# Designing a minibinder against GrpE

A proline, set in a loop between a histidine and a glycine, marks this site on GrpE, a nucleotide exchange factor from Alphaproteobacteria. Further loops and short stretches of strand complete the surface.

Target sequence: MNKKDAPFRPELVAQLCVEYWKLAAATEKALSVVLASDGKRLVAQLKFSKRQLDVLLQDLGLRLVDFSGERFHPGLAVSVDNPGDFEEDEALVVGKTIEPTVMSDMTVIRLGRVIVAPVKQEEE

Starting minibinder: MSLREEFRRLLEELLARNPNPEARELVEAFFATGSLRLYLRFNRRFPSDYAEFYPVFNLYYEIKREAR

All structures and binding outcomes here are computed, and none is measured in an assay. Each design mutates the parent, meaning the best binder so far. The binder has 68 residues, and every target residue mentioned has a higher number.

## Design 1

Problem: In the binder's third helix, Leu40 rests against target Val80; in its fourth, Pro47 grazes Ser79 and Leu111. Do p.Leu40Glu and p.Pro47Asp give better predicted affinity than the parent has?

Solution: No, poorer. The model finds no reliable binding arrangement. Carboxylates may be costly beside these nonpolar residues, though either mutation could be responsible.

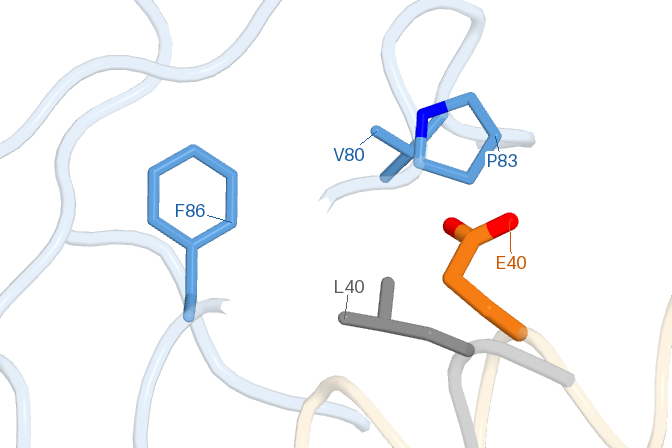
The p.Leu40Glu site, with the old side chain gray, the new one orange, and target Val80, Pro83 and Phe86 blue. In every panel, a dashed line is a polar contact in that particular model; the text follows the consensus of the predictions, so the two can differ.

## Design 2

Problem: Tyr61, in helix 4, lies against target His73 and Pro74. Is p.Tyr61Trp bad news for predicted binding?

Solution: No, it is about neutral, and the parent stays. Tryptophan touches and hydrogen-bonds to His73 but leaves Pro74, perhaps an even trade.

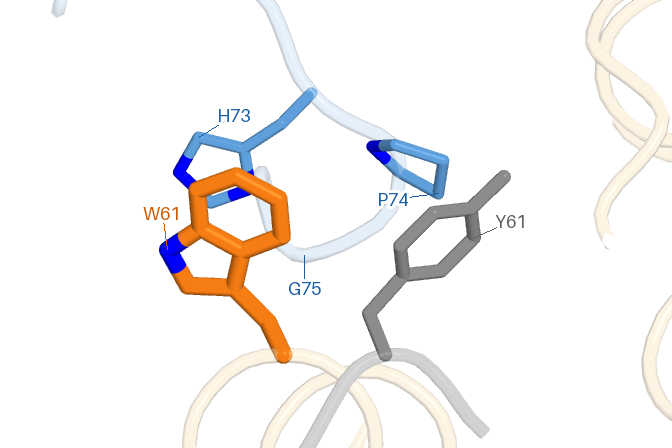
The p.Tyr61Trp site with target His73, Pro74 and Gly75.

## Design 3

Problem: Asn43, in helix 3, touches target Ser79 and hydrogen-bonds to the backbone of Val78 and Val80. Phe57, in helix 4, meets Pro74. What would you expect p.Asn43Phe with p.Phe57Lys to do to binding, if anything?

Solution: Probably weaken it. No dependable complex emerges. Phenylalanine cannot make asparagine's hydrogen bonds, and lysine brings charge to the proline, so both are plausible causes.

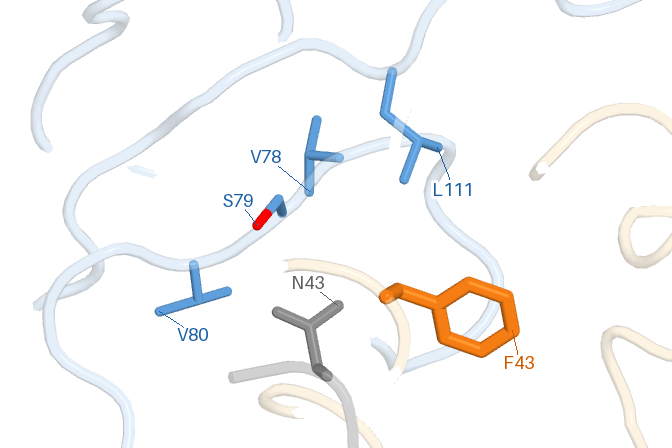
The p.Asn43Phe site with target Val78, Ser79, Val80 and Leu111.

## Design 4

Problem: Tyr39, in helix 3, sits against target Phe72 and Pro74. Does p.Tyr39Ile improve predicted affinity?

Solution: No, affinity is predicted to fall, and the binder's placement becomes uncertain. Isoleucine is hydrophobic, but its branched shape may fit these two rings less well than a flat aromatic does.

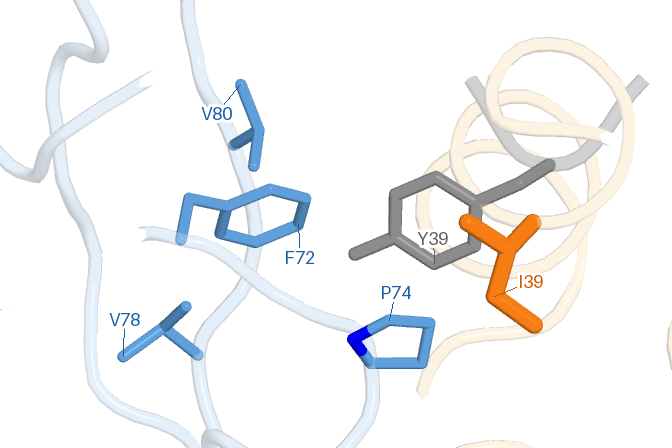
The p.Tyr39Ile site with target Phe72, Pro74, Val78 and Val80.

## Design 5

Problem: Binder Tyr39 and Phe57 both touch target Pro74, and Tyr39 also reaches Phe72. Are p.Tyr39Asp and p.Phe57His bad news for modelled binding?

Solution: Yes, it suffers, and no trustworthy docking results. Both mutations make the proline's surroundings more polar, a likely penalty that cannot be divided between them.

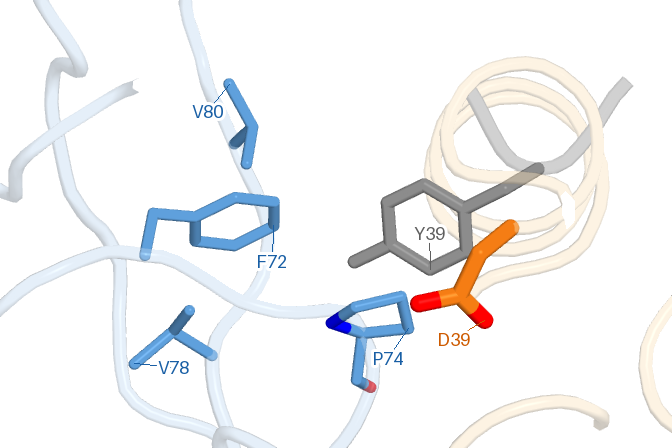
The p.Tyr39Asp site with target Phe72, Pro74, Val78 and Val80.

## Design 6

Problem: The mutation p.Tyr39Phe removes the hydroxyl from the ring facing target Phe72 and Pro74. What would you expect it to do to binding?

Solution: Probably strengthen it greatly, and this design becomes the parent. Phe39 keeps both contacts, while neighboring Leu40 now reaches Phe72 too. The patch seems to prefer a ring with no polar group to bury.

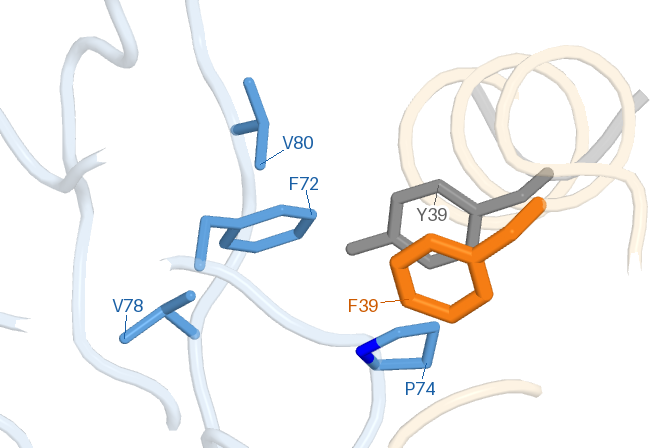
The p.Tyr39Phe site with target Phe72, Pro74, Val78 and Val80.

## Design 7

Problem: Phe39 contacts target Phe72 and Pro74, and Asn43 hydrogen-bonds to the Val78 and Val80 backbone. Do p.Phe39Tyr and p.Asn43Gln raise predicted affinity?

Solution: No, they lower it sharply. Tyr39 bonds to the Pro74 backbone but leaves Phe72; Gln43 keeps the backbone bonds and touches Ser79. Binder Leu40 gains Pro83, but Tyr50 loses its bonds to Pro74 and Leu76, and Ala51 leaves Leu111. Design 6 makes the restored hydroxyl a suspect, although the longer amide may contribute.

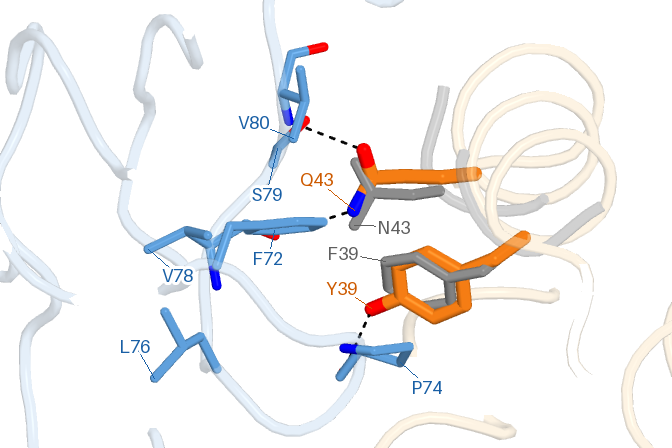
The p.Asn43Gln and p.Phe39Tyr sites with target Phe72, Pro74, Val78 and Val80.

## Design 8

Problem: Is p.Phe39Val, which replaces the ring against target Phe72 and Pro74, bad news for predicted binding?

Solution: Yes, it suffers badly, with no credible bound structure. As with isoleucine, being hydrophobic appears insufficient, and valine is probably too short to span the patch.

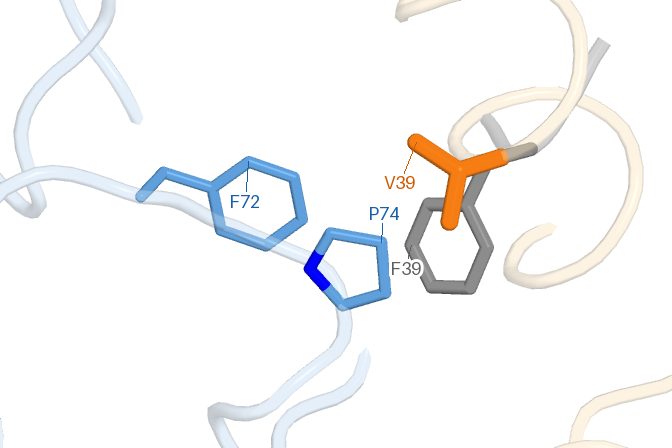
The p.Phe39Val site with target Phe72 and Pro74.

## Design 9

Problem: Phe30, in helix 2, touches target Pro74, while Arg44, in helix 3, lies along Pro83. How would you expect p.Phe30Arg and p.Arg44Ile to affect binding?

Solution: They probably weaken it greatly, and the model cannot place the binder with assurance. Charge beside Pro74 or loss of arginine's long reach could each explain this.

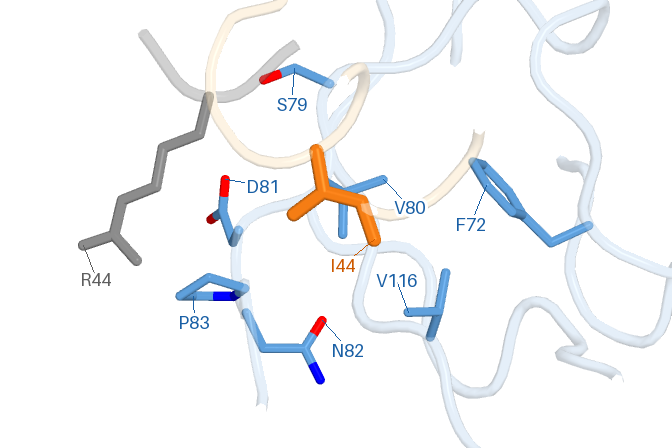
The p.Arg44Ile site, with the variant overlaid on the parent's pose, near target Val80, Asp81, Asn82 and Pro83.

## Design 10

Problem: Arg44 meets target Pro83, and Phe57 meets Pro74. Do p.Arg44Leu and p.Phe57Met give better predicted affinity?

Solution: No, much poorer, and the binding geometry is unresolved. Leucine lacks arginine's polar tip and methionine lacks a flat ring. Either might matter, but neither position is ever mutated alone.

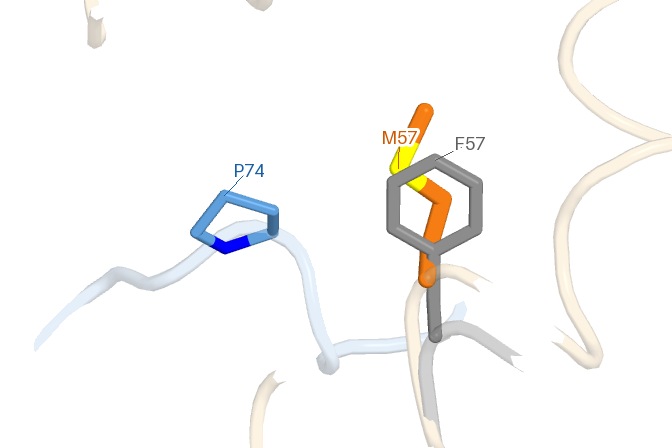
The p.Phe57Met site with target Pro74.

## Design 11

Problem: Leu36, in helix 3, touches target Phe72 and Leu92, and its backbone hydrogen-bonds to Glu88. Tyr61 contacts His73 and Pro74. Are p.Leu36Tyr and p.Tyr61Phe bad news for modelled binding?

Solution: Yes, it suffers. Tyr36 spreads over Phe72, Pro74, Glu87, Glu88 and Leu92, and Phe61 adds Gly75. Binder Arg37 and Leu40 reach Asp85, and Leu40 also meets Phe86. However, Ser35 and residue 36 lose their bonds to Glu88, Leu40 leaves Phe72, and Tyr54 no longer presses against Gly75. The new contacts apparently fail to repay those displaced.

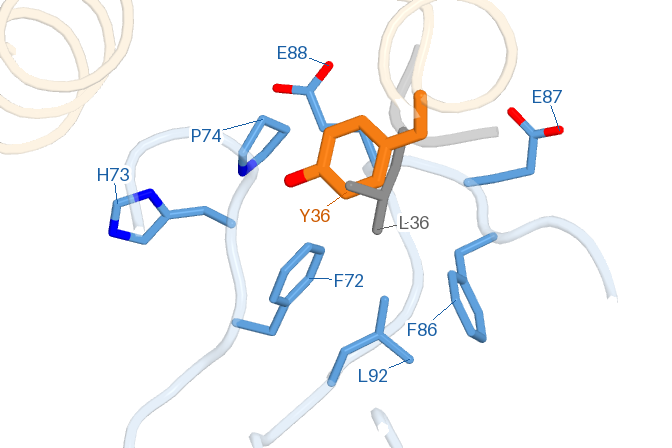
The p.Leu36Tyr site with target Phe72, Pro74, Glu87, Glu88 and Leu92.

## Design 12

Problem: Tyr54, in helix 4, hydrogen-bonds to the target's Gly75 backbone and covers Gly75, Leu76, Ala77 and Val108. What would you expect from p.Tyr54Phe?

Solution: Probably weaker binding. The ring keeps its contacts, but the hydrogen bond disappears, suggesting that this stretch of backbone needs a polar partner.

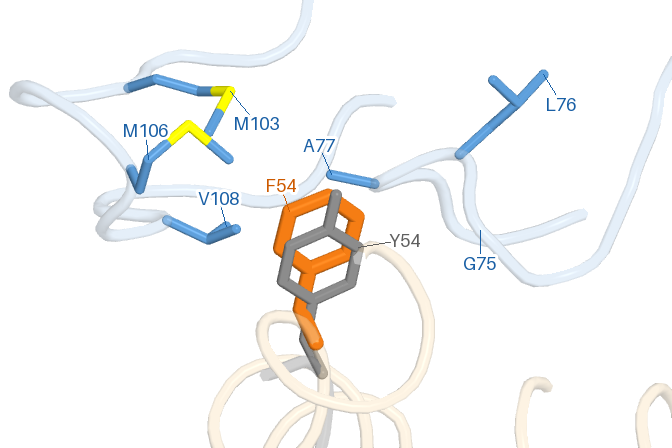
The p.Tyr54Phe site with target Gly75, Leu76, Ala77 and Val108.

## Design 13

Problem: Tyr54 still bonds to target Gly75 and lies over the adjoining loop and Val108. Does p.Tyr54Asn improve predicted affinity?

Solution: Yes, and this design becomes the parent. Asn54 keeps the Gly75 backbone bond and touches Ala77 and Val108. Binder Asn58 now bonds to that backbone too, although Leu40 leaves Phe72. The small amide may let the helix settle better against the loop.

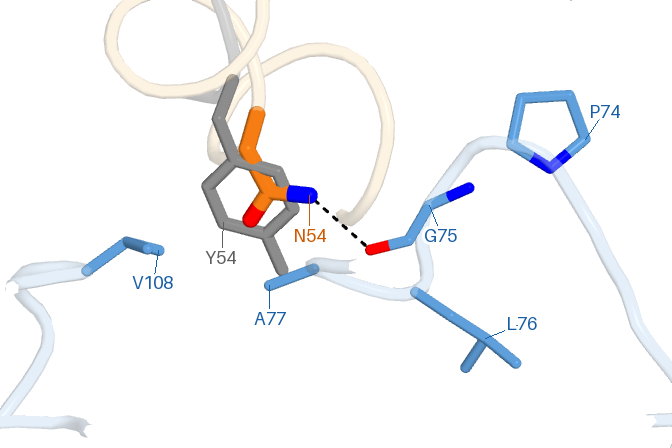
The p.Tyr54Asn site with target Gly75, Leu76, Ala77 and Val108.

## Design 14

Problem: The mutation p.Phe39His puts a different ring against target Phe72 and Pro74. Is it bad news for predicted binding?

Solution: Yes, very bad news, and no convincing complex forms. Histidine is aromatic but smaller and polar, so this position seems to need size and nonpolar character as well as flatness.

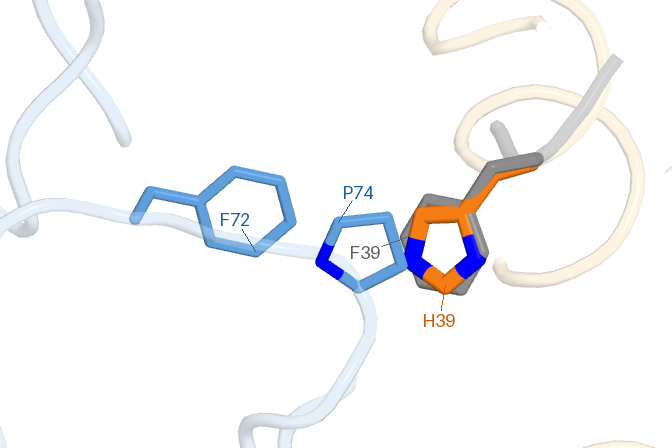
The p.Phe39His site with target Phe72 and Pro74.

## Design 15

Problem: Tyr50, in helix 4, touches target Leu111 and hydrogen-bonds to the backbone of Pro74 and Leu76. What would you expect p.Tyr50His to do to binding?

Solution: Probably weaken it. His50 touches Ser79 and Leu111 without making either bond. Binder Asn54 gains a bond to the Leu76 backbone, while Asn43 loses its bond to Val78. Histidine may bury polar atoms without finding partners for them.

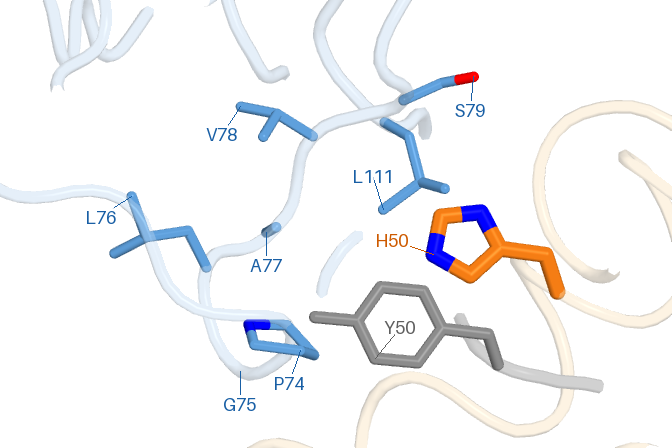
The p.Tyr50His site with target Pro74, Leu76, Ser79 and Leu111.

## Design 16

Problem: Leu40 touches target Val80, while Tyr50 retains its Pro74, Leu76 and Leu111 contacts. Do p.Leu40Phe and p.Tyr50Ile give better predicted affinity?

Solution: Yes, and both pass to the new parent. Phe40 nestles among Phe72, Val80, Pro83, Phe86 and Leu92, whereas Ile50 touches only Ser79. Binder Leu36 gains Pro74, and Asn43 gains Pro83 but loses its Val78 bond. Asn54 shifts its backbone bond from Gly75 to Leu76 and leaves Ala77. Filling the hydrophobic hollow plausibly outweighs the lost bonds, but neither mutation is tested separately.

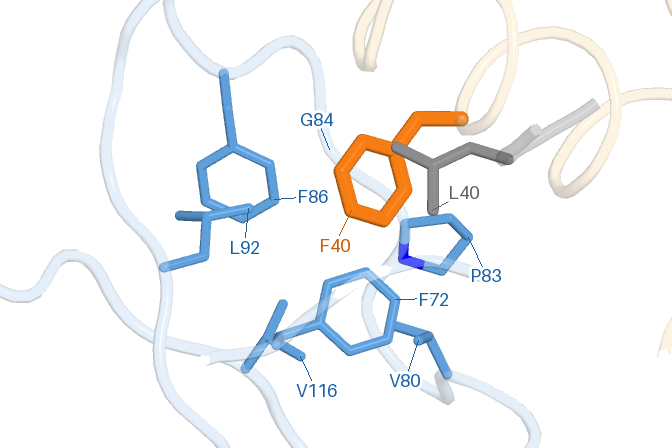
The p.Leu40Phe site with target Phe72, Val80, Pro83, Phe86 and Leu92.

## Design 17

Problem: Asn54 now hydrogen-bonds to the target's Leu76 backbone and touches Leu111. Is p.Asn54Gln bad news for modelled binding?

Solution: Yes, it suffers. Gln54 bonds to Gly75 instead and touches Ala77 and Leu111. These contacts do not explain the drop, though the longer, more flexible chain may cost more to hold still.

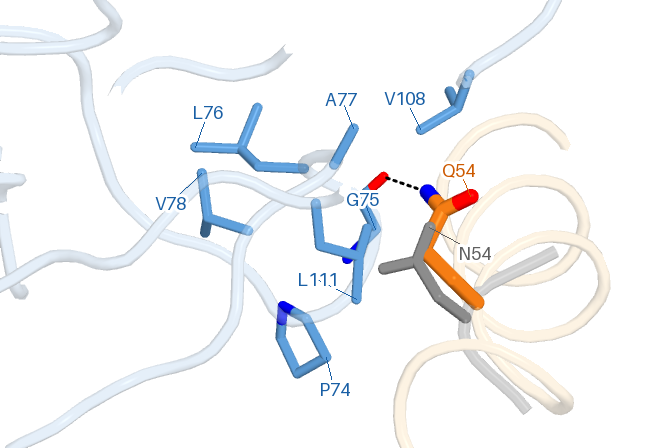
The p.Asn54Gln site with target Gly75, Leu76, Ala77 and Leu111.

## What the predictions favor

Design 16 is the best overall, carrying p.Tyr39Phe, p.Leu40Phe, p.Tyr50Ile and p.Tyr54Asn. Its interface is modelled with confidence, and its predicted binding is far better than the starting design's.

Final sequence: MSLREEFRRLLEELLARNPNPEARELVEAFFATGSLRLFFRFNRRFPSDIAEFNPVFNLYYEIKREAR

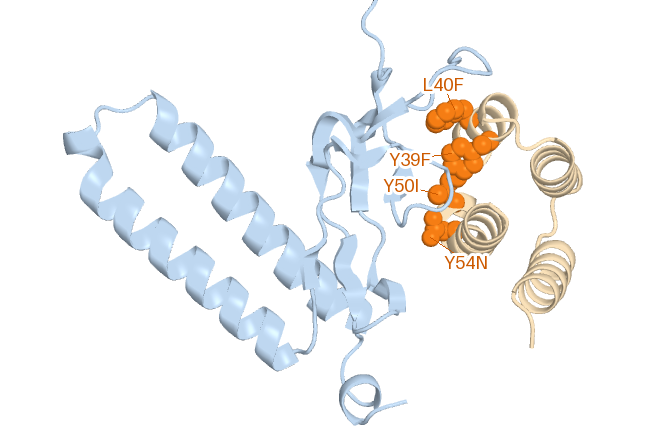
The final complex, with the target pale blue, the binder pale orange, and side chains that differ from the start as orange spheres.

The predictions favor a hydrophobic center around target Phe72 and Pro74. Phenylalanine is the clear choice at binder position 39, with Phe30, Leu36, Phe57 and Tyr61 also surrounding the proline; tryptophan serves about equally at 61. Phe40 fills the adjoining hollow, though the evidence for it is shared with Ile50.

Around this center, the models favor polar partners. Asn54 and Asn58 bond to the backbone of target Leu76 and Gly75. Binder Ser35 and Arg37 engage Glu88, while Arg44 bonds to the Gly84 backbone and forms a salt bridge with Asp85.

The predictions argue against branched or polar side chains at 39, histidine at 50, and phenylalanine or glutamine at 54. More tentatively, since the evidence comes from paired mutations, they favor keeping Asn43, Arg44 and Phe57 and avoiding new charges beside target Pro74 and Val80.